The target is enoyl-CoA hydratase, an enzyme that adds water across the double bond of enoyl-CoA substrates.

Target sequence: MTSLAELQSKVGETLGTSEWIEIGQDRINTFADVTEDHQFIHLDAEAAAKTPFGGTIAHGFLTLSLMSKMSEDAMPVLDGIAMAVNYGSDKVRFIHPVPSGSRIRGHFKLLNVDVKNPKQILIKAEGTVEIENIEKPAMIVEMLTMQFLK

Starting minibinder, 94 residues: GPRESLEQVKELLEYLVYNRDFDEIDDEFIRKVAEWAIDMMEEVREYARKNGGNPDTEKKVEQVLKLLERMKDNPEDYEELAQKMIELLEELLQ

The two are predicted to dock like this:
Amino acid sequence: MTSLAELQSKVGETLGTSEWIEIGQDRINTFADVTEDHQFIHLDAEAAAKTPFGGTIAHGFLTLSLMSKMSEDAMPVLDGIAMAVNYGSDKVRFIHPVPSGSRIRGHFKLLNVDVKNPKQILIKAEGTVEIENIEKPAMIVEMLTMQFLK
Amino acid sequence: GPRESLEQVKELLEYLVYNRDFDEIDDEFIRKVAEWAIDMMEEVREYARKNGGNPDTEKKVEQVLKLLERMKDNPEDYEELAQKMIELLEELLQ
Repeated sequence: MTSLAELQSKVGETLGTSEWIEIGQDRINTFADVTEDHQFIHLDAEAAAKTPFGGTIAHGFLTLSLMSKMSEDAMPVLDGIAMAVNYGSDKVRFIHPVPSGSRIRGHFKLLNVDVKNPKQILIKAEGTVEIENIEKPAMIVEMLTMQFLK
Repeated sequence: GPRESLEQVKELLEYLVYNRDFDEIDDEFIRKVAEWAIDMMEEVREYARKNGGNPDTEKKVEQVLKLLERMKDNPEDYEELAQKMIELLEELLQ
């Protein structure tokens, strides 16, 4: 937990890094079912191995859907928090495919703290999603989270 | 089978068109996709020739192969070329 003043003093800084999350084929298969996106590149290991991807890859939106979890792991929470909501995003860039079986984690840089009123703080953070052993990130997202204070 | 191959080529071309903003979709990647797709389509052509293929089907398969060679040689034009091929593949899959 942190004070508003302390958080405001850290604009421009990386505040934290999430734990690793494994993106296994079972997770990809489940995501395909719930999103109705069954393209072969996500599901067919034999066919995917023959493509330039060299194997199945996660849906880009699967990685995006995990941003809330990674952000929760990595970002501080304001003192007196009552609740937080995903307010939206300003930017999403998909950069490198996430191979099945990879681990990912998010690095979060504080971009802005906008005090709407004493009890409503809009936080903008840049999440960079690292893929273990791959130099380029999976994605970069500018996330908007509204924290409501007691 | 040949229908599955047509579907897979169409699906990966659609991936390229819908995800063209990825930094990892560069000229080298496009060339590799074209090479993979050429191999897939050559198998379709061989199957069609061996199984008394419809001349209209064989013509469309040849058109896709020519467009794939153009994409391999001109990866900067991949979006326009992929869109044309997707239309032909949809007709082949009807």

The site on the target combines a largely hydrophobic patch (Phe40, Ile41, Thr51, Pro52 and Phe53), the polar Asp37 and Gln39, and a strand and loop running from Arg93 to Pro97. The binder meets it with helices 1 and 2 and their connecting loop. All structures and binding effects here are computed and would need experimental confirmation. Each mutant is made from, and compared with, the template, meaning the best design so far.

## Mutant 1

The substitution modeled here is p.Tyr18Arg, and it appears to leave binding unaffected. Tyr18 in binder helix 1 has no steady target contact, whereas arginine hydrogen-bonds to target Gln39. A surface hydrogen bond competes with water and may add little. The template stays.

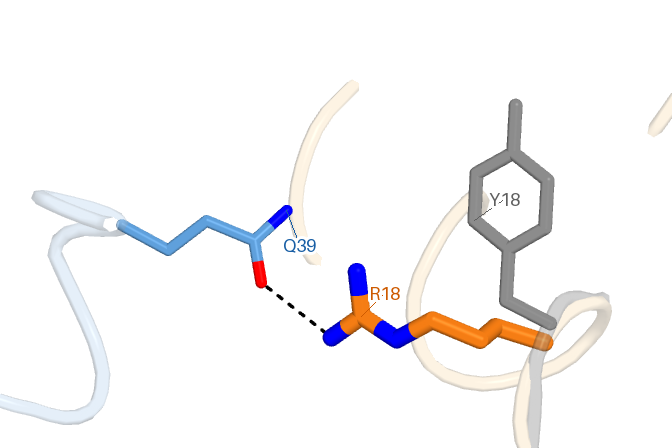
Binder p.Tyr18Arg beside target Gln39, with the old side chain gray, the new one orange and the target blue. Dashes in these pictures mark polar contacts in a single prediction; the text follows the consensus of the predictions, so the two can differ.

## Mutant 2

Predicted binding strength for p.Phe22Glu + p.Phe29His + p.Lys32Arg is far lower than for the template. Previously, the binder's loop residue Phe22 rests on target Phe94, while in helix 2 Phe29 meets target Pro52 and Phe53, and Lys32 meets that same proline. The mutant cannot be placed reliably. Added polarity against hydrophobic partners may be responsible, but no substitution is isolated.

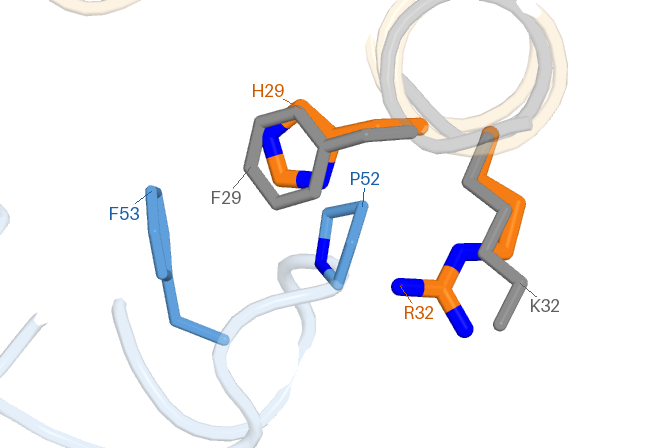
Binder p.Phe29His + p.Lys32Arg with target Pro52 and Phe53.

## Mutant 3

Applied to the template, p.Gln8Asn + p.Glu24Phe + p.Lys32Ala is predicted to favor binding. Binder positions 8 and 32 keep their respective contacts with target Phe40 and Pro52. In the loop, Phe24 retains glutamate's contact with target Pro97 and adds target Phe53. An aromatic ring plausibly suits these nonpolar neighbors better than a carboxylate, although the credit cannot be divided. All three substitutions are carried forward.

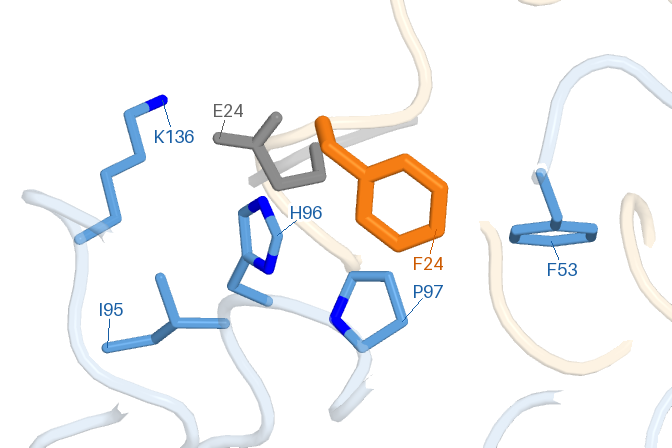
Binder p.Glu24Phe with target Phe53, Ile95, His96 and Pro97.

## Mutant 4

The substitution p.Phe29Trp is a predicted loss for binding. Both rings lie against target Pro52 and Phe53, so the contacts alone do not explain it. The larger indole may fit less comfortably, and Phe29 stays.

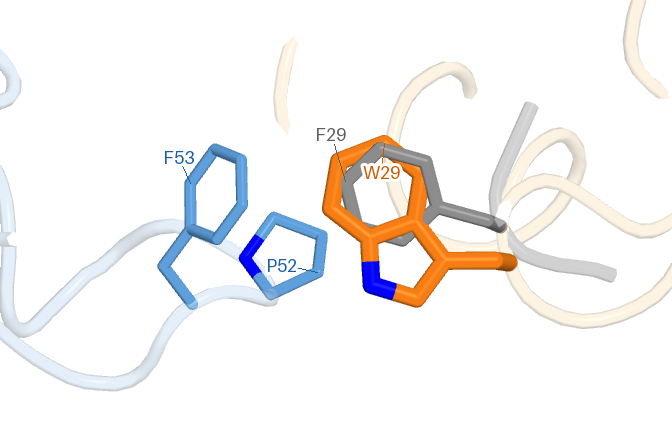
Binder p.Phe29Trp with target Pro52 and Phe53.

## Mutant 5

With p.Glu11Gln + p.Phe22Arg + p.Glu62Asp, the modeled association seems to hold. In helix 1, Gln11 preserves glutamate's packing against target Gln39 and Phe40 and its hydrogen bond to the latter's backbone. Arg22 keeps target Phe94, adding a hydrogen bond to its backbone and contact with target Ile95. Position 62, in helix 3, has no steady partner either way. None is kept.

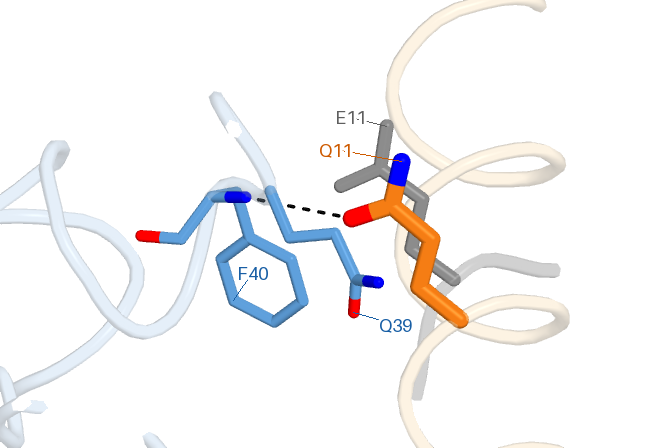
Binder p.Glu11Gln with target Gln39 and Phe40.

## Mutant 6

Modeled on the current template, p.Tyr18Arg appears to enhance binding. Unlike tyrosine, arginine grazes target Asp37 and Gln39, and binder Glu11 gains a backbone hydrogen bond to that glutamine. The same substitution is neutral in Mutant 1, which suggests that its value depends on the surrounding sequence. Arg18 joins the template.

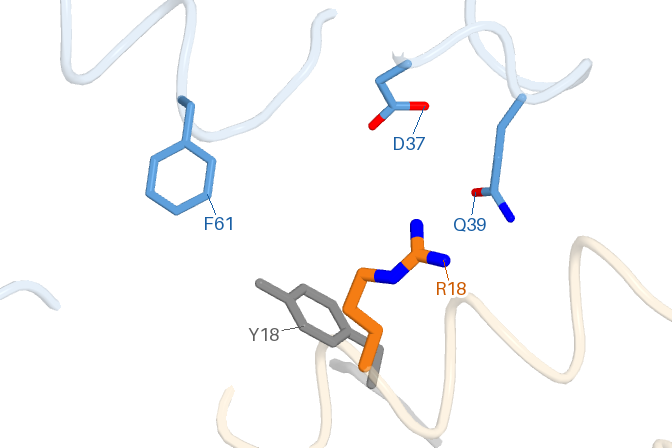
Binder p.Tyr18Arg with target Asp37, Gln39 and Phe61.

## Mutant 7

Computed binding strength for p.Glu11Ile + p.Glu14Pro + p.Phe22Asp is lower than for the template. Ile11 still meets target Gln39 and Phe40, but without hydrogen bonds. Pro14 gives up a marginal contact with target Gln39 and may distort helix 1. Asp22 trades target Phe94 for Ile95.

Nearby, binder Asp23 switches its salt bridge from target Arg93 to Lys136, and binder Phe24 loses its backbone hydrogen bond with target Ile95. Damage to either helix or loop could account for the result.

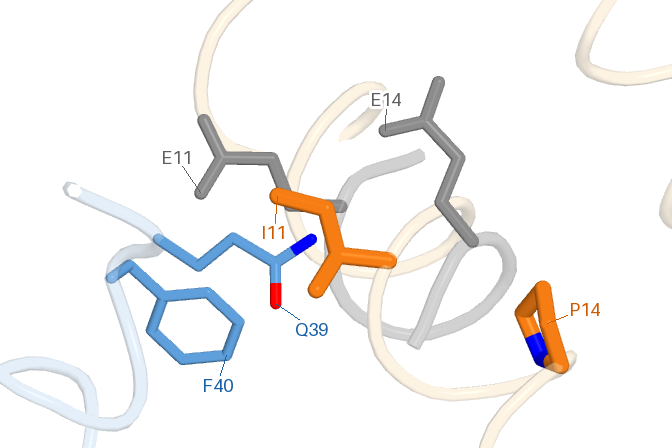
Binder p.Glu11Ile + p.Glu14Pro with target Gln39 and Phe40.

## Mutant 8

Applied to the template, p.Glu11Asp + p.Phe22Asp + p.Phe24Tyr is expected to disfavor binding. The shorter Asp11 keeps its packing but loses its hydrogen bonds, and Asp22 only brushes target Phe94 and Ile95. Tyr24 gains target His96 while losing both packing and backbone pairing with target Ile95. The lost hydrogen bonds resemble those of Mutant 7 and may be a shared cause.

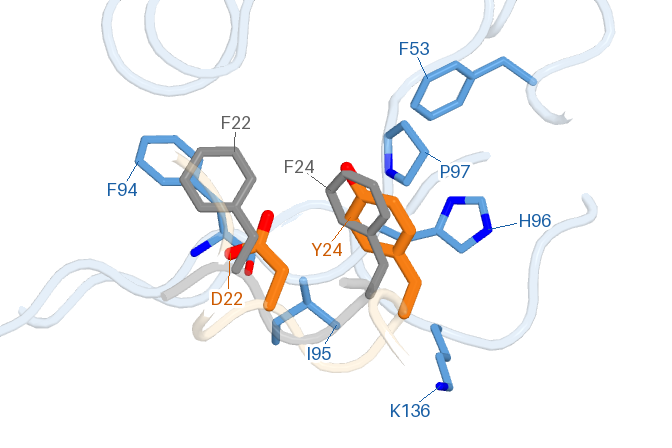
Binder p.Phe22Asp + p.Phe24Tyr with target Phe53 and Phe94 through Pro97.

## Mutant 9

The substitution p.Glu35Gln is computed to be binding-neutral. Neither side chain at this helix 2 position steadily contacts the target, so its charge probably matters little. The template is unchanged.

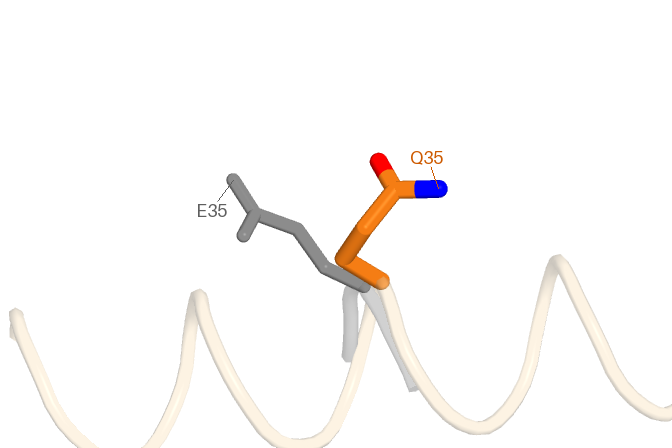
Binder p.Glu35Gln, with no target residue near enough to show.

## Mutant 10

With p.Leu12Asn, the predicted association deteriorates sharply. Leu12 in helix 1 sits against target Thr51, whereas the mutant has no dependable bound arrangement. Asparagine is similar in size but polar, so the likely requirement is hydrophobicity: burying an amide without hydrogen-bond partners is costly.

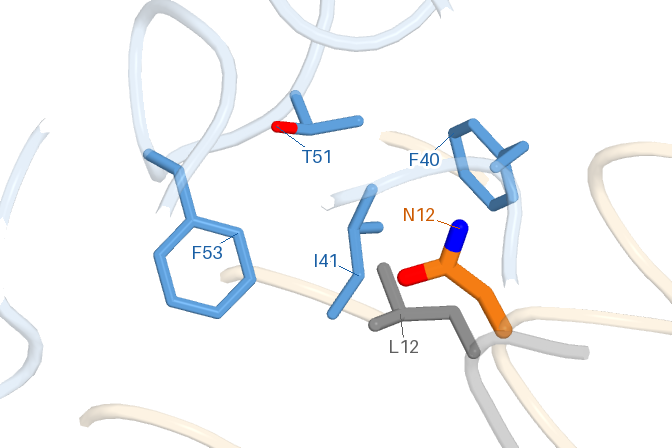
Binder p.Leu12Asn with target Phe40, Ile41, Thr51 and Phe53.

## Mutant 11

The modeled change is p.Phe24Gly, and it appears to impair binding. Glycine keeps the backbone hydrogen bond with target Ile95 but loses the ring's packing against target Phe53, Ile95 and Pro97. Binder Asp23 also loses its salt bridge to target Arg93. The ring probably both covers hydrophobic surface and steadies the loop.

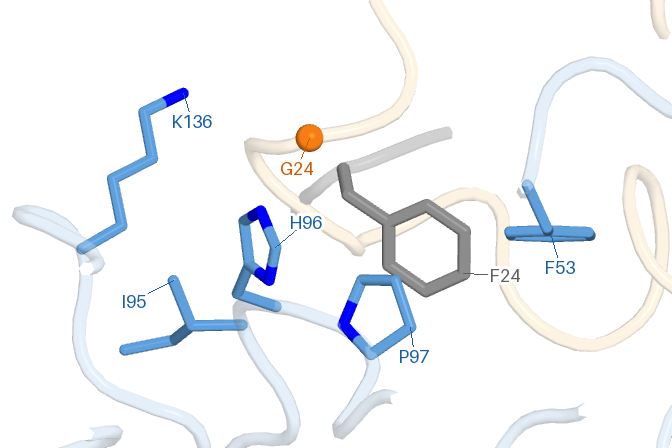
Binder p.Phe24Gly with target Phe53, Ile95, His96 and Pro97.

## Mutant 12

Predicted binding strength for p.Arg18Lys + p.Phe22Trp + p.Asp23Pro seems level with the template. Trp22 spreads across target Phe53 and Phe94 through Pro97, adding hydrogen bonds to the target backbone. However, Lys18 has no steady contact, Pro23 forfeits the bonds to target Arg93 and Phe94, and binder Phe24 loses its backbone pairing. Gains and losses may cancel, and the template stays.

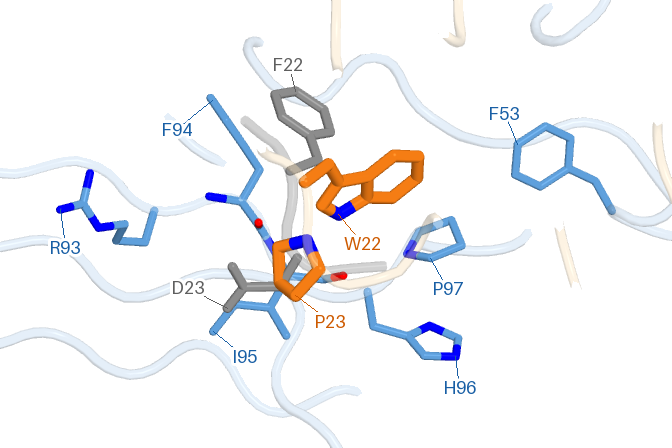
Binder p.Phe22Trp + p.Asp23Pro with target Phe53 and Arg93 through Pro97.

## Mutant 13

Applied to the template, p.Asp23Glu is predicted to favor binding. Both loop residues form a salt bridge with target Arg93, pair backbones with target Phe94 and lie against target Ile95. These unchanged contacts do not explain the gain, though the extra methylene may ease the salt bridge's geometry. Glu23 is carried forward.

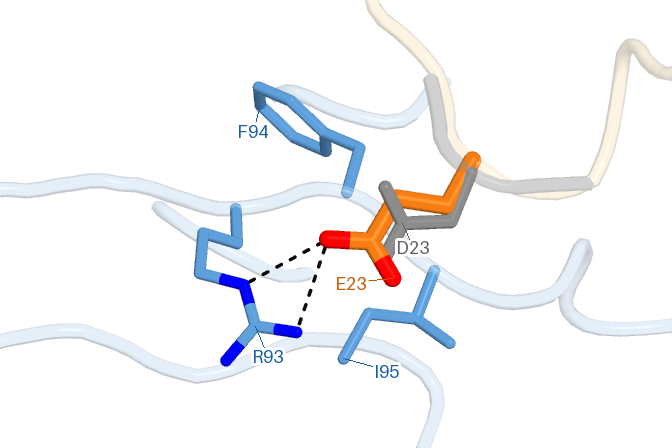
Binder p.Asp23Glu with target Arg93, Phe94 and Ile95.

## Mutant 14

The substitution p.Phe29Val is binding-neutral in the prediction. Valine loses target Pro52 and scarcely reaches target Phe53. Read alongside Mutant 4, this suggests that the position tolerates a smaller hydrophobic group better than a larger one. Phe29 is retained.

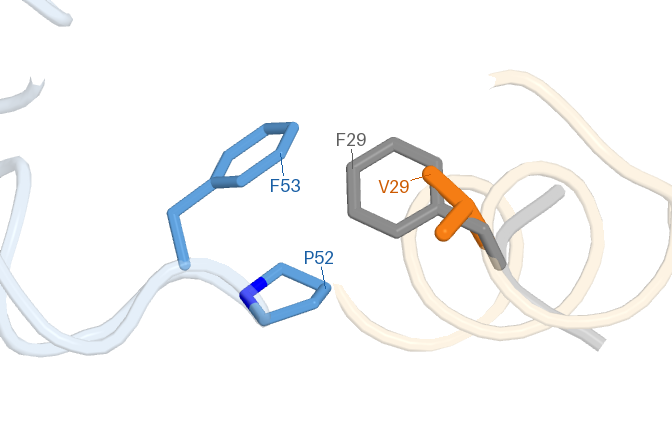
Binder p.Phe29Val with target Pro52 and Phe53.

## Mutant 15

With p.Arg18Tyr + p.Glu23Met + p.Trp36His, the computed association deteriorates greatly. In the template, Arg18 now forms a salt bridge with target Asp37, as Glu23 does with target Arg93. Trp36 in helix 2 spans target Phe40, Lys50, Thr51 and Pro52. No trustworthy complex emerges for the mutant, and the loss of either charge or of the broad indole could contribute.

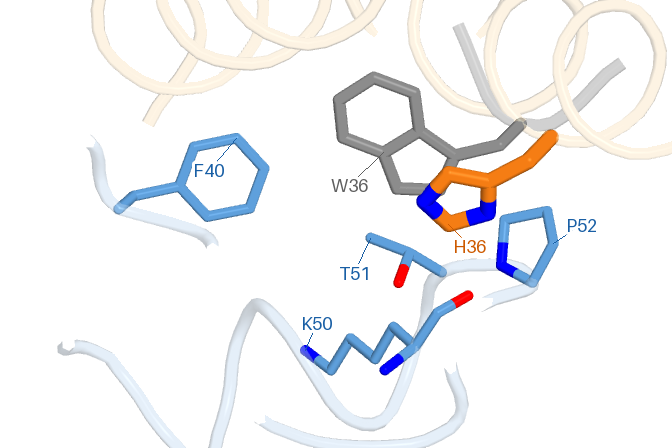
Binder p.Trp36His with target Phe40, Lys50, Thr51 and Pro52.

## Mutant 16

The combination modeled is p.Asn8Asp + p.Leu12Asp + p.Glu23Met, and it appears to impair binding severely. Template Asn8 and Leu12 both touch target Phe40, with Leu12 also meeting target Thr51, while Glu23 pairs with target Arg93. The mutant's placement is too uncertain to assign contacts. Charge at position 12 is a plausible cause given Mutant 10, but is not tested alone.

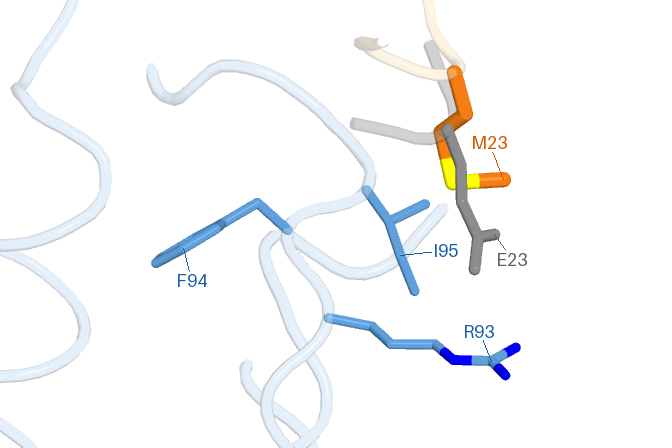
Binder p.Glu23Met with target Arg93, Phe94 and Ile95.

## Mutant 17

Expected binding strength for p.Ala32Gly is about level with the template. Contact with target Pro52 becomes marginal, and binder Trp36 loses that partner too, suggesting some tolerance at this spot. Ala32 stays.

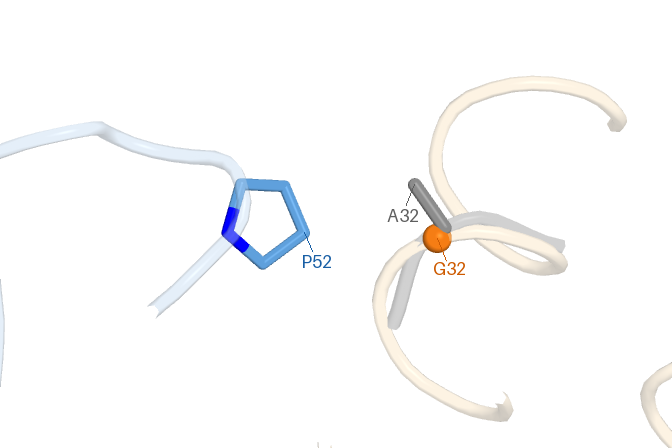
Binder p.Ala32Gly with target Pro52.

## The resulting design

The best design is Mutant 13, which carries p.Gln8Asn + p.Tyr18Arg + p.Asp23Glu + p.Glu24Phe + p.Lys32Ala. Its interface is confidently modeled, and its predicted binding is far better than that of the starting design.

Final sequence: GPRESLENVKELLEYLVRNRDFEFIDDEFIRAVAEWAIDMMEEVREYARKNGGNPDTEKKVEQVLKLLERMKDNPEDYEELAQKMIELLEELLQ

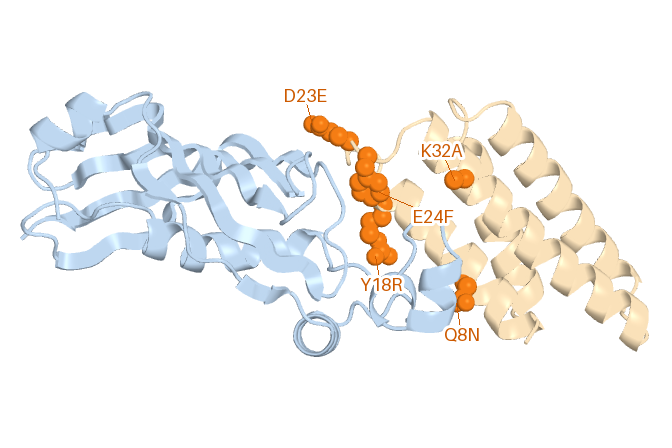
The final complex, with the target pale blue, the binder pale orange and side chains that differ from the start as orange spheres.

The predictions favor a binder that covers the target's hydrophobic surface and pairs with its backbone at Phe94 and Ile95. On the binder, single substitutions support a nonpolar Leu12, an aromatic Phe24 and glutamate over aspartate at position 23, facing target Arg93. Arg18, near target Asp37, helps in one of the two backgrounds tested. Combined substitutions suggest, less firmly, keeping a broad ring at binder position 36 and a hydrogen-bonding glutamate or glutamine at 11.

Binder positions 29 and 32 tolerate smaller residues, and 35 needs no charge. The predictions disfavor a polar residue at 12, glycine at 24 and tryptophan at 29. Acidic residues at 22 and proline in helix 1 also warrant caution, although they are tested only in combination.